The nanobody covered a largely helical face of its target, a nucleotide kinase, where hydrophobic side chains lay among acidic and basic ones beside a short loop. Nothing was measured in an assay: all structures and effects on binding were model predictions.

Target sequence: MTDLVNHPQHYAEHYDHEVIELTQHLSFCLGNAVKYILRAPFKGTELLDLQKAEWYVRRMVDEFSADECRAQVIARRGNFSSILCSFRNALVTELVLACGRGDKTSLNAVLSDLRENINRRK

Starting nanobody, the initial running best: QVQLAESGGGLVQPGGSLRLSCSASGGNIDRFMMGWYRQAPGKQRELVASIISAYIQFTNYADSVKGRFTISRDNVEKRVYLEMNNLKPEDTAVYYCNAVRFSEEYWGQGTQVTVSS

This is the structural model for those sequences.
Amino acid sequence: MTDLVNHPQHYAEHYDHEVIELTQHLSFCLGNAVKYILRAPFKGTELLDLQKAEWYVRRMVDEFSADECRAQVIARRGNFSSILCSFRNALVTELVLACGRGDKTSLNAVLSDLRENINRRK
Amino acid sequence: QVQLAESGGGLVQPGGSLRLSCSASGGNIDRFMMGWYRQAPGKQRELVASIISAYIQFTNYADSVKGRFTISRDNVEKRVYLEMNNLKPEDTAVYYCNAVRFSEEYWGQGTQVTVSS
């Protein structure tokens, strides 16, 4: 028997935090994109989940100003960066940072990286 | 396949310094999020530091090492470093290099750091 709360020896199989601990600080589009990316490896519908995430990221690229992207990161507690990094997901980390900084150029680059990820799975 | 190898561990007195190195081979790590983790006997593996330097530049540190440890990377040499200063007995652990991109995740074998007088 394993105690999953006290026995996280291999990060590849677990997240140390629940996804809600991150997404509660994100607004609708960014929160959904992050949720789908983090869900994808574990649901058996990986391609579909990444495609749903891509839809939300593209929405922010196409329809949001820099200020509206910044607004997708609602509040940051002192452990926000630690929680963000605990998911060990470069795409999620870059996405959240690009949005929070209002960096539309980086956000567009993240969209391209996500599309590359999707294309590897087709 | 990326392969990671740590080096630079050893025995050091409290207040001393060490520089850990993680070399990558068999692939390009430029687009990976790189990290250092540590595990002390009887404790869970914990994040020490992370670095992204692809589209956006970002470093993150565990509270217990902020101001004392610095993560950096050299994409030309395919290396990631952890400069550890003002070392304390509580920093004693096996230190692991980690690389993550998409669904790919790689770990090194670990290098022992022991801080003892």
């Amino acid at each position: 028997m394993t105690d999953l709360v006290n026995h996280p020896q291999h990060y590849a199989e677990h997240y140390d935090h629940e996804v809600i601990e991150l997404t509660q600080h994100l607004s609708f589009c960014l929160g959904n994109a992050v949720k789908y990316i983090l869900r994808a490896p574990f649901k058996g519908t990986e391609l579909l989940d990444l495609q749903k995430a891509e839809w939300y990221v593209r929405r922010m690229v196409d329809e949001f100003s820099a200020d509206e992207c910044r607004a997708q990161v609602i509040a940051r507690r002192g452990n926000f960066s630690s929680i963000l990094c605990s998911f060990r997901n470069a795409l999620v980390t870059e996405l959240v940072l690009a949005c929070g900084r209002g960096d539309k150029t980086s956000l567009n680059a993240v969209l391209s990286d996500l599309r590359e990820n999707i294309n590897r799975r087709k | 396949q990326v392969q990671l190898a740590e080096s630079g561990g050893g025995l050091v007195q409290p207040g001393g310094s060490l520089r850990l190195s993680c070399s990558a081979s068999g692939g390009n790590i430029d687009r990976f999020m790189m990290g250092w983790y540590r595990q002390a006997p009887g404790k869970q593996r914990e994040l020490v530091a992370s670095i992204i330097s692809a589209y956006i530049q970002f470093t993150n540190y565990a509270d217990s090492v902020k101001g004392r440890f610095t993560i950096s990377r050299d994409n030309v040499e395919k290396r990631v470093y952890l400069e550890m200063n003002n070392l304390k007995p509580e920093d004693t652990a096996v230190y692991y290099c980690n690389a993550v991109r998409f669904s790919e995740e790689y770990w090194g074998q670990g290098t022992q750091v022991t801080v003892s007088s």

Residues are numbered sequentially along each chain, not by an antibody scheme, and all substitutions were in the binder.

The first variant, Y55L/F58M/F102N/E105K, came out far behind the starting design in the prediction and could not be placed reliably on the target. In the starting binder, Tyr55 lay against target Ala109 and Asp113, Phe58 covered target Cys85, Thr93 and Leu97, and Phe102 met target Asp113, Asn117 and Arg120. Removing these rings probably cost contact surface, while Lys105 put a positive charge where glutamate had paired with target Arg88.

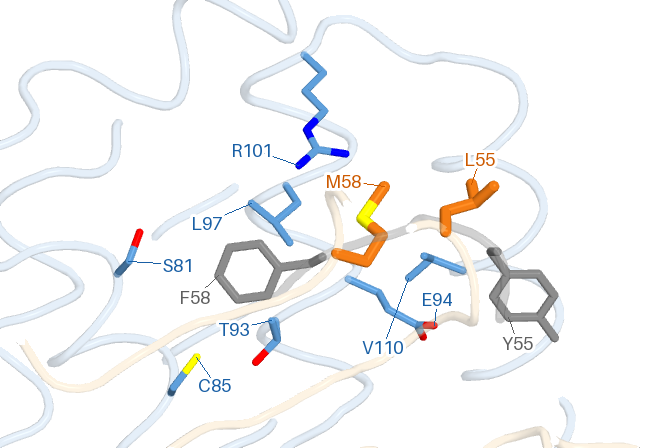
Y55L and F58M near target Cys85, Thr93, Glu94 and Leu97, with the variant laid onto the earlier pose (old side chains gray, new ones orange, target residues blue). Dashes in these pictures mark polar contacts in a single prediction; the description keeps to bonds found in a majority of the models.

Y55D/F102T was much less likely to bind, by the model, and had no dependable placement. Again the binder lost rings at both positions. Aspartate at 55 would also have faced target Asp113, so repulsion may have added to the loss of surface.

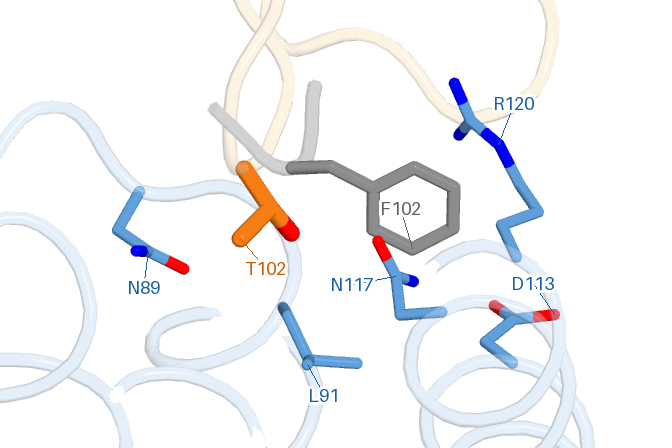
F102T beside target Leu91, Asp113, Asn117 and Arg120.

M33Y/Y55R/I56Q/R101Q was predicted to leave binding about unchanged, although the pose shifted. Binder Arg55 formed salt bridges with target Glu94 and Asp113, and Gln56 traded hydrophobic contact for hydrogen bonds to target Arg101 and Ser106. However, binder Tyr33 touched only target Arg88, where methionine had also reached Asn89, Ala90 and Thr93. Binder Gln101 gave up salt bridges to target Asp113 and Glu116 for a hydrogen bond to Arg120. Gains and losses apparently balanced.

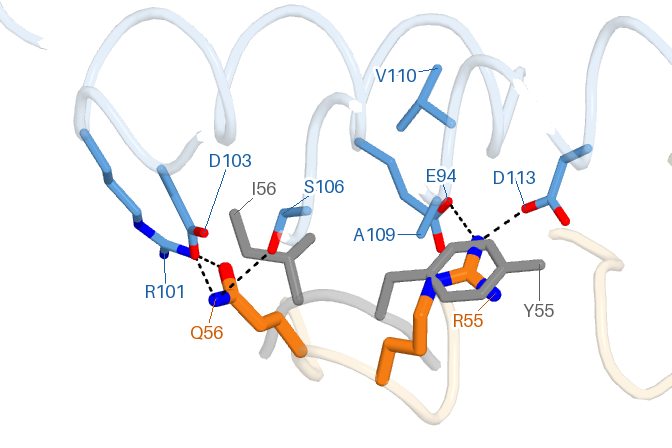
Y55R and I56Q among target Glu94, Arg101, Ser106 and Asp113.

With S53F, the prediction stayed roughly level. Neither serine nor phenylalanine at this CDR2 position made a lasting contact with the target, which probably explained the tolerance. Elsewhere, hydrogen bonds to target Arg88 appeared and binder Tyr55 lost some contact, leaving the starting design as the running best.

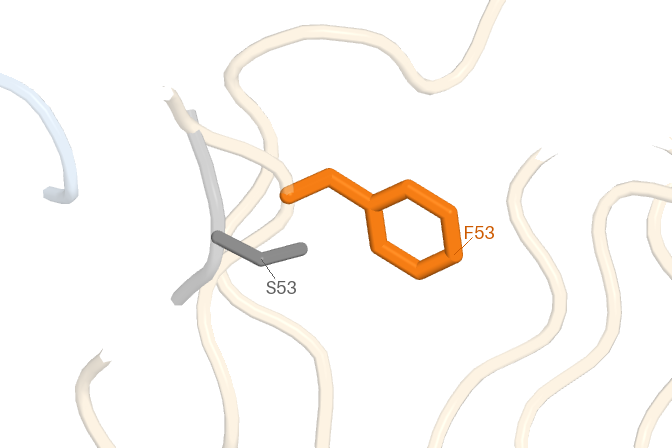
S53F, with the old binder laid onto the new pose and no target residue near enough to draw.

S50V/I56V was predicted to improve binding and became the running best. Binder Ser50 had only grazed target Cys85, whereas valine rested against it, a suitable partner for a nonpolar sulfur-containing side chain. The smaller Val56 kept contact with target Glu94 and Leu97 but drew back from Ala98. Better cover of Cys85 was a plausible cause, although the substitutions were not tested apart.

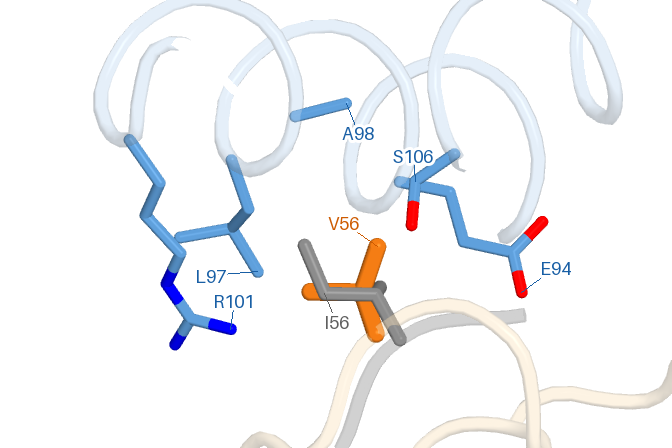
I56V near target Glu94, Leu97 and Ala98.

V56I/Q57G/F58D/F102L was expected to be a much weaker binder than the new running best, and the model found no convincing complex. Asp58 replaced the ring covering target Ser81, Cys85, Thr93 and Leu97 with a charge that would be costly to bury. Gly57 may have loosened a backbone that had hydrogen-bonded to target Arg101, and Leu102 removed another ring. Their separate effects were unresolved.

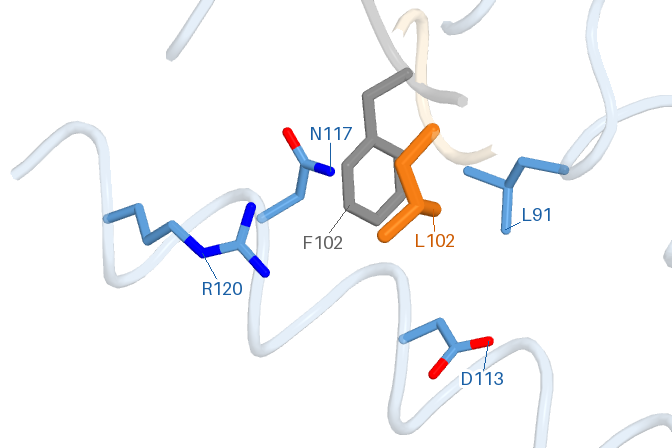
F102L near target Leu91, Asp113, Asn117 and Arg120.

F102H came out ahead in the prediction and was carried forward. The binder's phenylalanine had lain against target Asp113, Asn117 and Arg120. Histidine kept the Asn117 contact and added a hydrogen bond to Asp113, suggesting that a ring able to hydrogen-bond suited these polar surroundings better. Binder Tyr55 also gained a backbone hydrogen bond to target Glu94, and framework Trp107 met target Arg88.

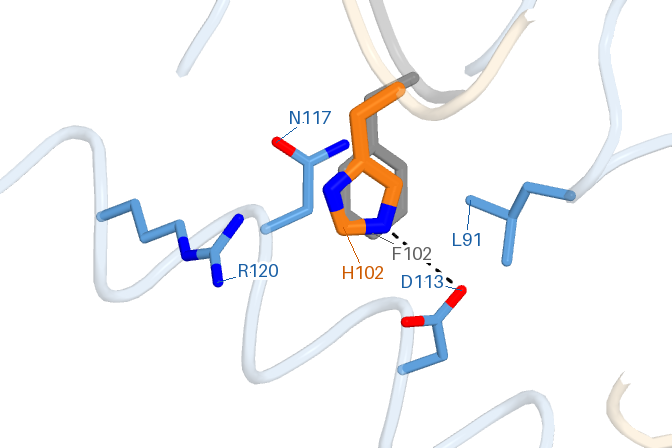
F102H beside target Asp113, Asn117 and Arg120.

R31K/V50W/N98D/R101N was predicted to impair binding severely. Several new contacts looked favorable: binder Lys31 paired with target Asp113 and Glu116, Asp98 paired with target Arg88, and Trp50 reached target Thr93 as well as Cys85. Binder Asn101, however, lost arginine's salt bridges to Asp113 and Glu116, and the bulky tryptophan may have disturbed the fit. The contacts did not fully explain so large a drop.

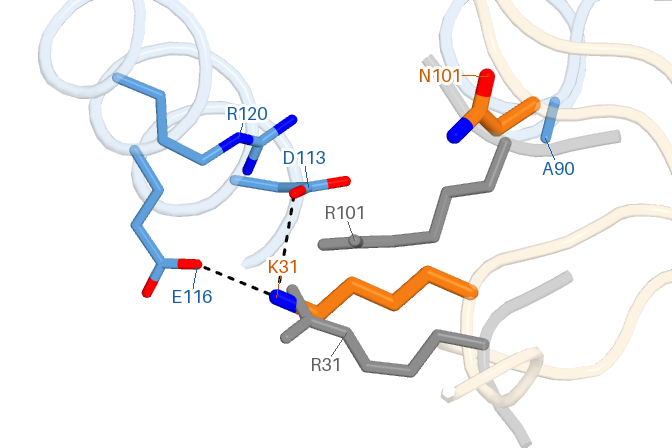
R31K and R101N near target Ala90, Asp113, Glu116 and Arg120.

By the model, M33E/V56I/Q57G/H102F was far less likely to bind, and its position on the target was uncertain. Glu33 introduced a charge where methionine had fitted against target Arg88, Asn89, Ala90 and Thr93. The variant also undid the favorable histidine, restored isoleucine at 56 and again placed glycine at 57, so several changes could have contributed.

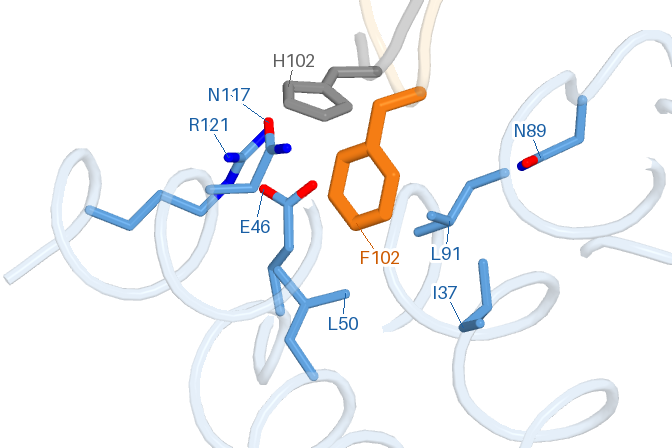
H102F among target Ile37, Glu46, Leu50, Leu91 and Asn117.

I52L/S53G/V100G/E105D was expected to be a stronger binder and became the running best. Binder Leu52 touched target Ala90 and Thr93 in addition to Glu94, while Gly53 stayed clear of the target. Gly100 exchanged valine's contact with target Arg88 for a hydrogen bond between its backbone and that of target Ala90, and Asp105 kept the salt bridge to Arg88.

Binder His102 now reached target Ile37 and Pro41, while binder Arg101 lost its salt bridge to target Asp113. Glycine may have let CDR3 settle closer to the target loop, but no substitution was isolated.

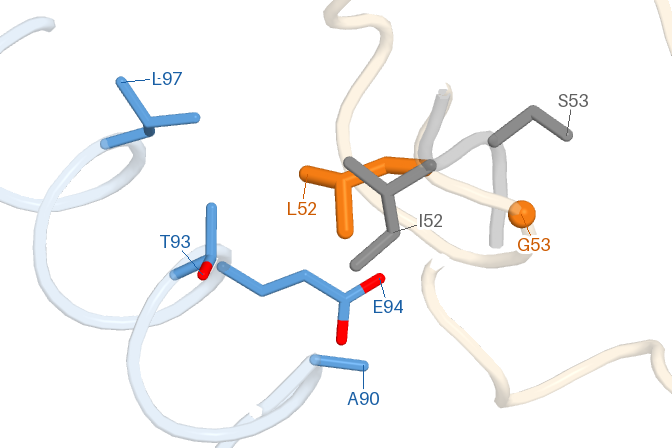
I52L and S53G near target Ala90, Thr93, Glu94 and Leu97.

Y55F made essentially no difference to predicted binding and was not retained. Like tyrosine, the binder's phenylalanine lay against target Glu94, Ala109 and Asp113, and the backbone hydrogen bonds to Glu94 and Ser106 persisted. The hydroxyl therefore appeared dispensable.

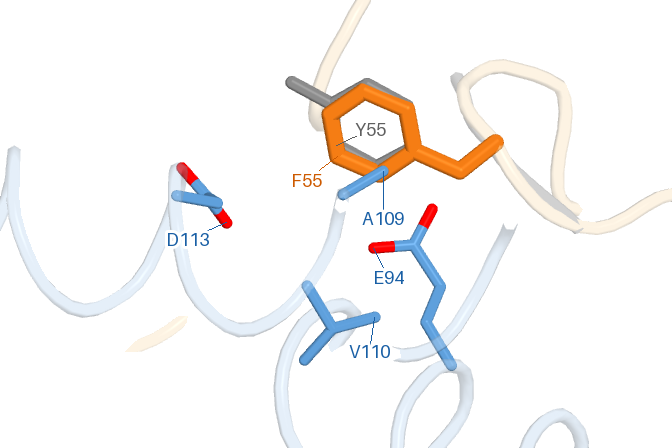
Y55F beside target Glu94, Ala109 and Asp113.

R31K/N98D came out about even with the running best and was not kept. Binder Lys31 preserved the salt bridges to target Asp113 and Glu116. Asp98 turned a marginal contact with target Arg88 into a salt bridge, perhaps adding little because binder Asp105 already paired with that arginine. This tolerance pointed toward V50W or R101N in the earlier variant containing all four, although the background had changed.

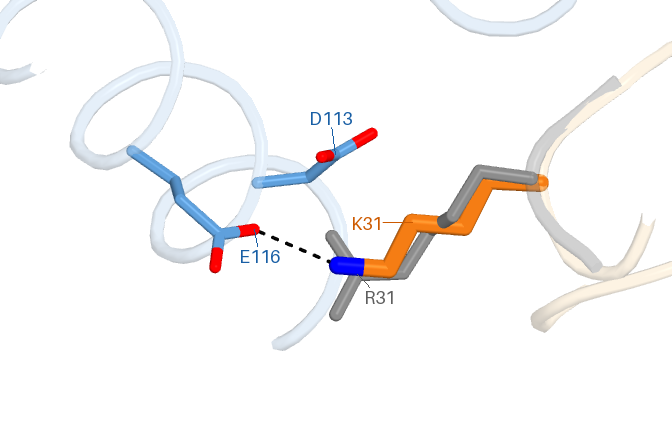
R31K facing target Asp113 and Glu116.

For R31D/F32Y/R101Q/S103D, the prediction was a large loss of binding, with no trustworthy complex. Binder Asp31 would have faced target Asp113 and Glu116, arginine's former partners, and Asp103 replaced a serine hydrogen-bonded to target Glu46. Repulsion at both sites was a reasonable inference. Binder Phe32 had only brushed target Ala90, and glutamine at 101 had been tolerated in another combination.

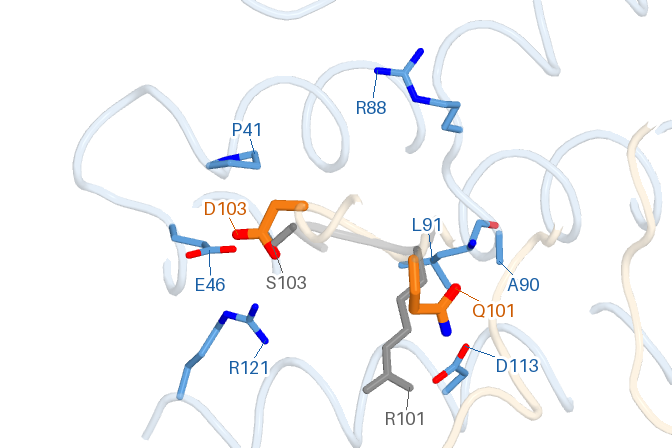
R101Q and S103D near target Glu46, Arg88, Ala90 and Asp113, with the variant laid onto the earlier pose.

L52W/F58H/G100I/R101S fell far behind in the prediction and could not be positioned with certainty. Trp52 may have been too large for leucine's place against target Ala90, Thr93 and Glu94, and His58 brought polarity to the Cys85 and Leu97 patch. Ile100 and Ser101 altered the stretch of CDR3 whose backbone had bonded to target Ala90 and Arg88, where a branched side chain at 100 could have hindered close approach.

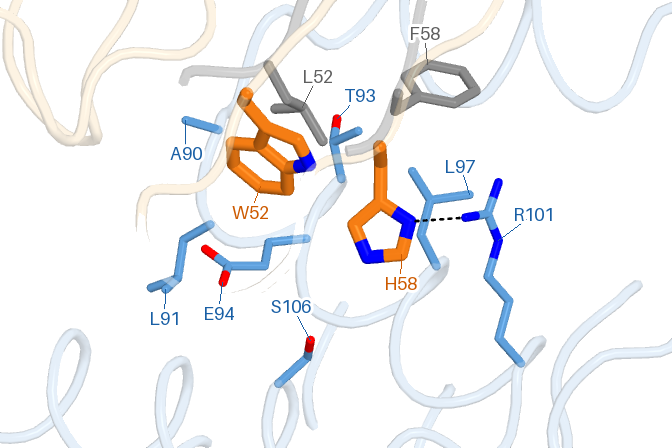
L52W and F58H near target Ala90, Thr93, Glu94 and Leu97.

A54S was about as likely to bind as the running best, by the model, and was not adopted. The binder's serine formed a hydrogen bond to target Glu94, which alanine had scarcely reached. Such a bond may do little more than replace one to water.

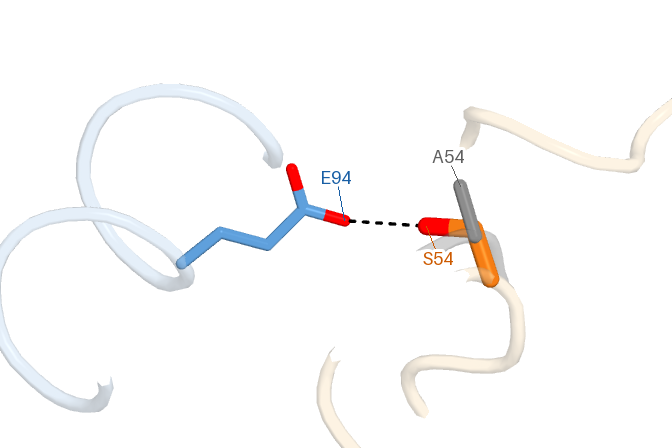
A54S beside target Glu94.

F58Y/R101Y was expected to bind with similar strength and did not displace the running best. Binder Tyr58 covered target Cys85, Thr93 and Leu97 as phenylalanine had. Binder Tyr101 gave up arginine's backbone bond to target Arg88 and its unfavorable proximity to Arg120, instead touching Leu91 and hydrogen-bonding to Asp113 and Asn117. Binder Ser103 lost its bond to target Glu46, and the exchanges seemed to cancel.

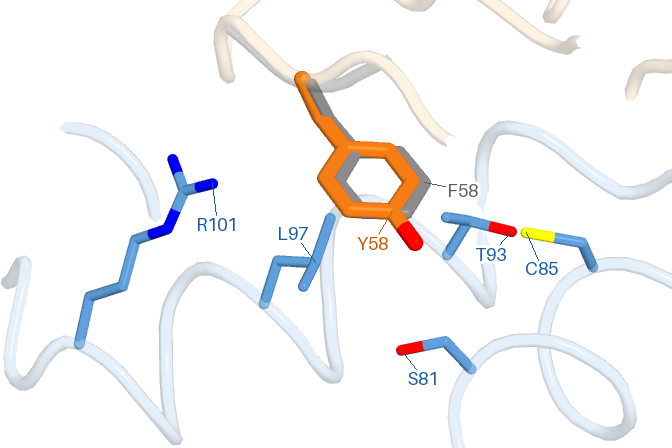
F58Y near target Cys85, Thr93 and Leu97.

The best design overall carried S50V/I52L/S53G/I56V/V100G/F102H/E105D. It was expected to be a much stronger binder than the starting nanobody, and its interface was modelled with confidence.

Final sequence: QVQLAESGGGLVQPGGSLRLSCSASGGNIDRFMMGWYRQAPGKQRELVAVILGAYVQFTNYADSVKGRFTISRDNVEKRVYLEMNNLKPEDTAVYYCNAGRHSEDYWGQGTQVTVSS

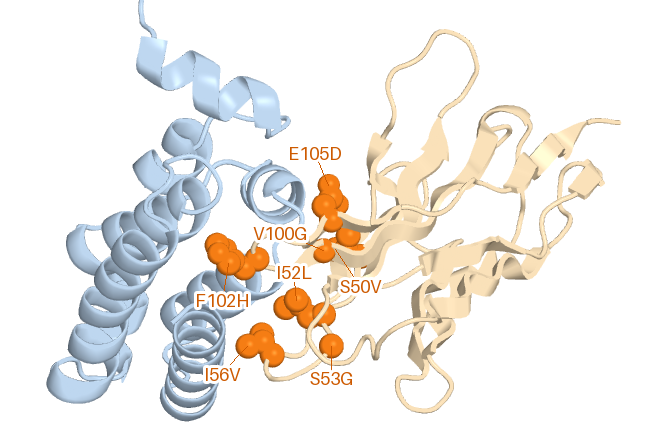
The whole final complex, with the target pale blue, the binder pale orange and side chains that differ from the start as orange spheres.

Against this target, the predictions favored nonpolar cover of the surface around Cys85, Ala90, Thr93 and Leu97. The binder supplied it with Met33, moderately sized aliphatic residues at 50, 52 and 56, and phenylalanine or tyrosine at 58. Either ring also served at 55, against target Ala109 and Asp113. Charge was best matched by arginine or lysine at binder position 31, facing target Asp113 and Glu116, and an acid at 105, facing target Arg88, which binder Tyr37 and Trp107 also touched.

In CDR3, the favored design used Gly100 and the backbone of 101 to bond to target Ala90 and Arg88. Histidine at 102 had the clearest individual support. It ended up among target Ile37, Pro41, Leu50 and Leu91 and, like binder Ser103, hydrogen-bonded to target Glu46.

The predictions disfavored variants with acids at binder positions 31, 33, 55, 58 or 103, lysine at 105, tryptophan at 50 or 52, glycine at 57, or no ring at 102, although each was seen only in combination. Extra polar contacts at 54 or 98 brought no predicted gain.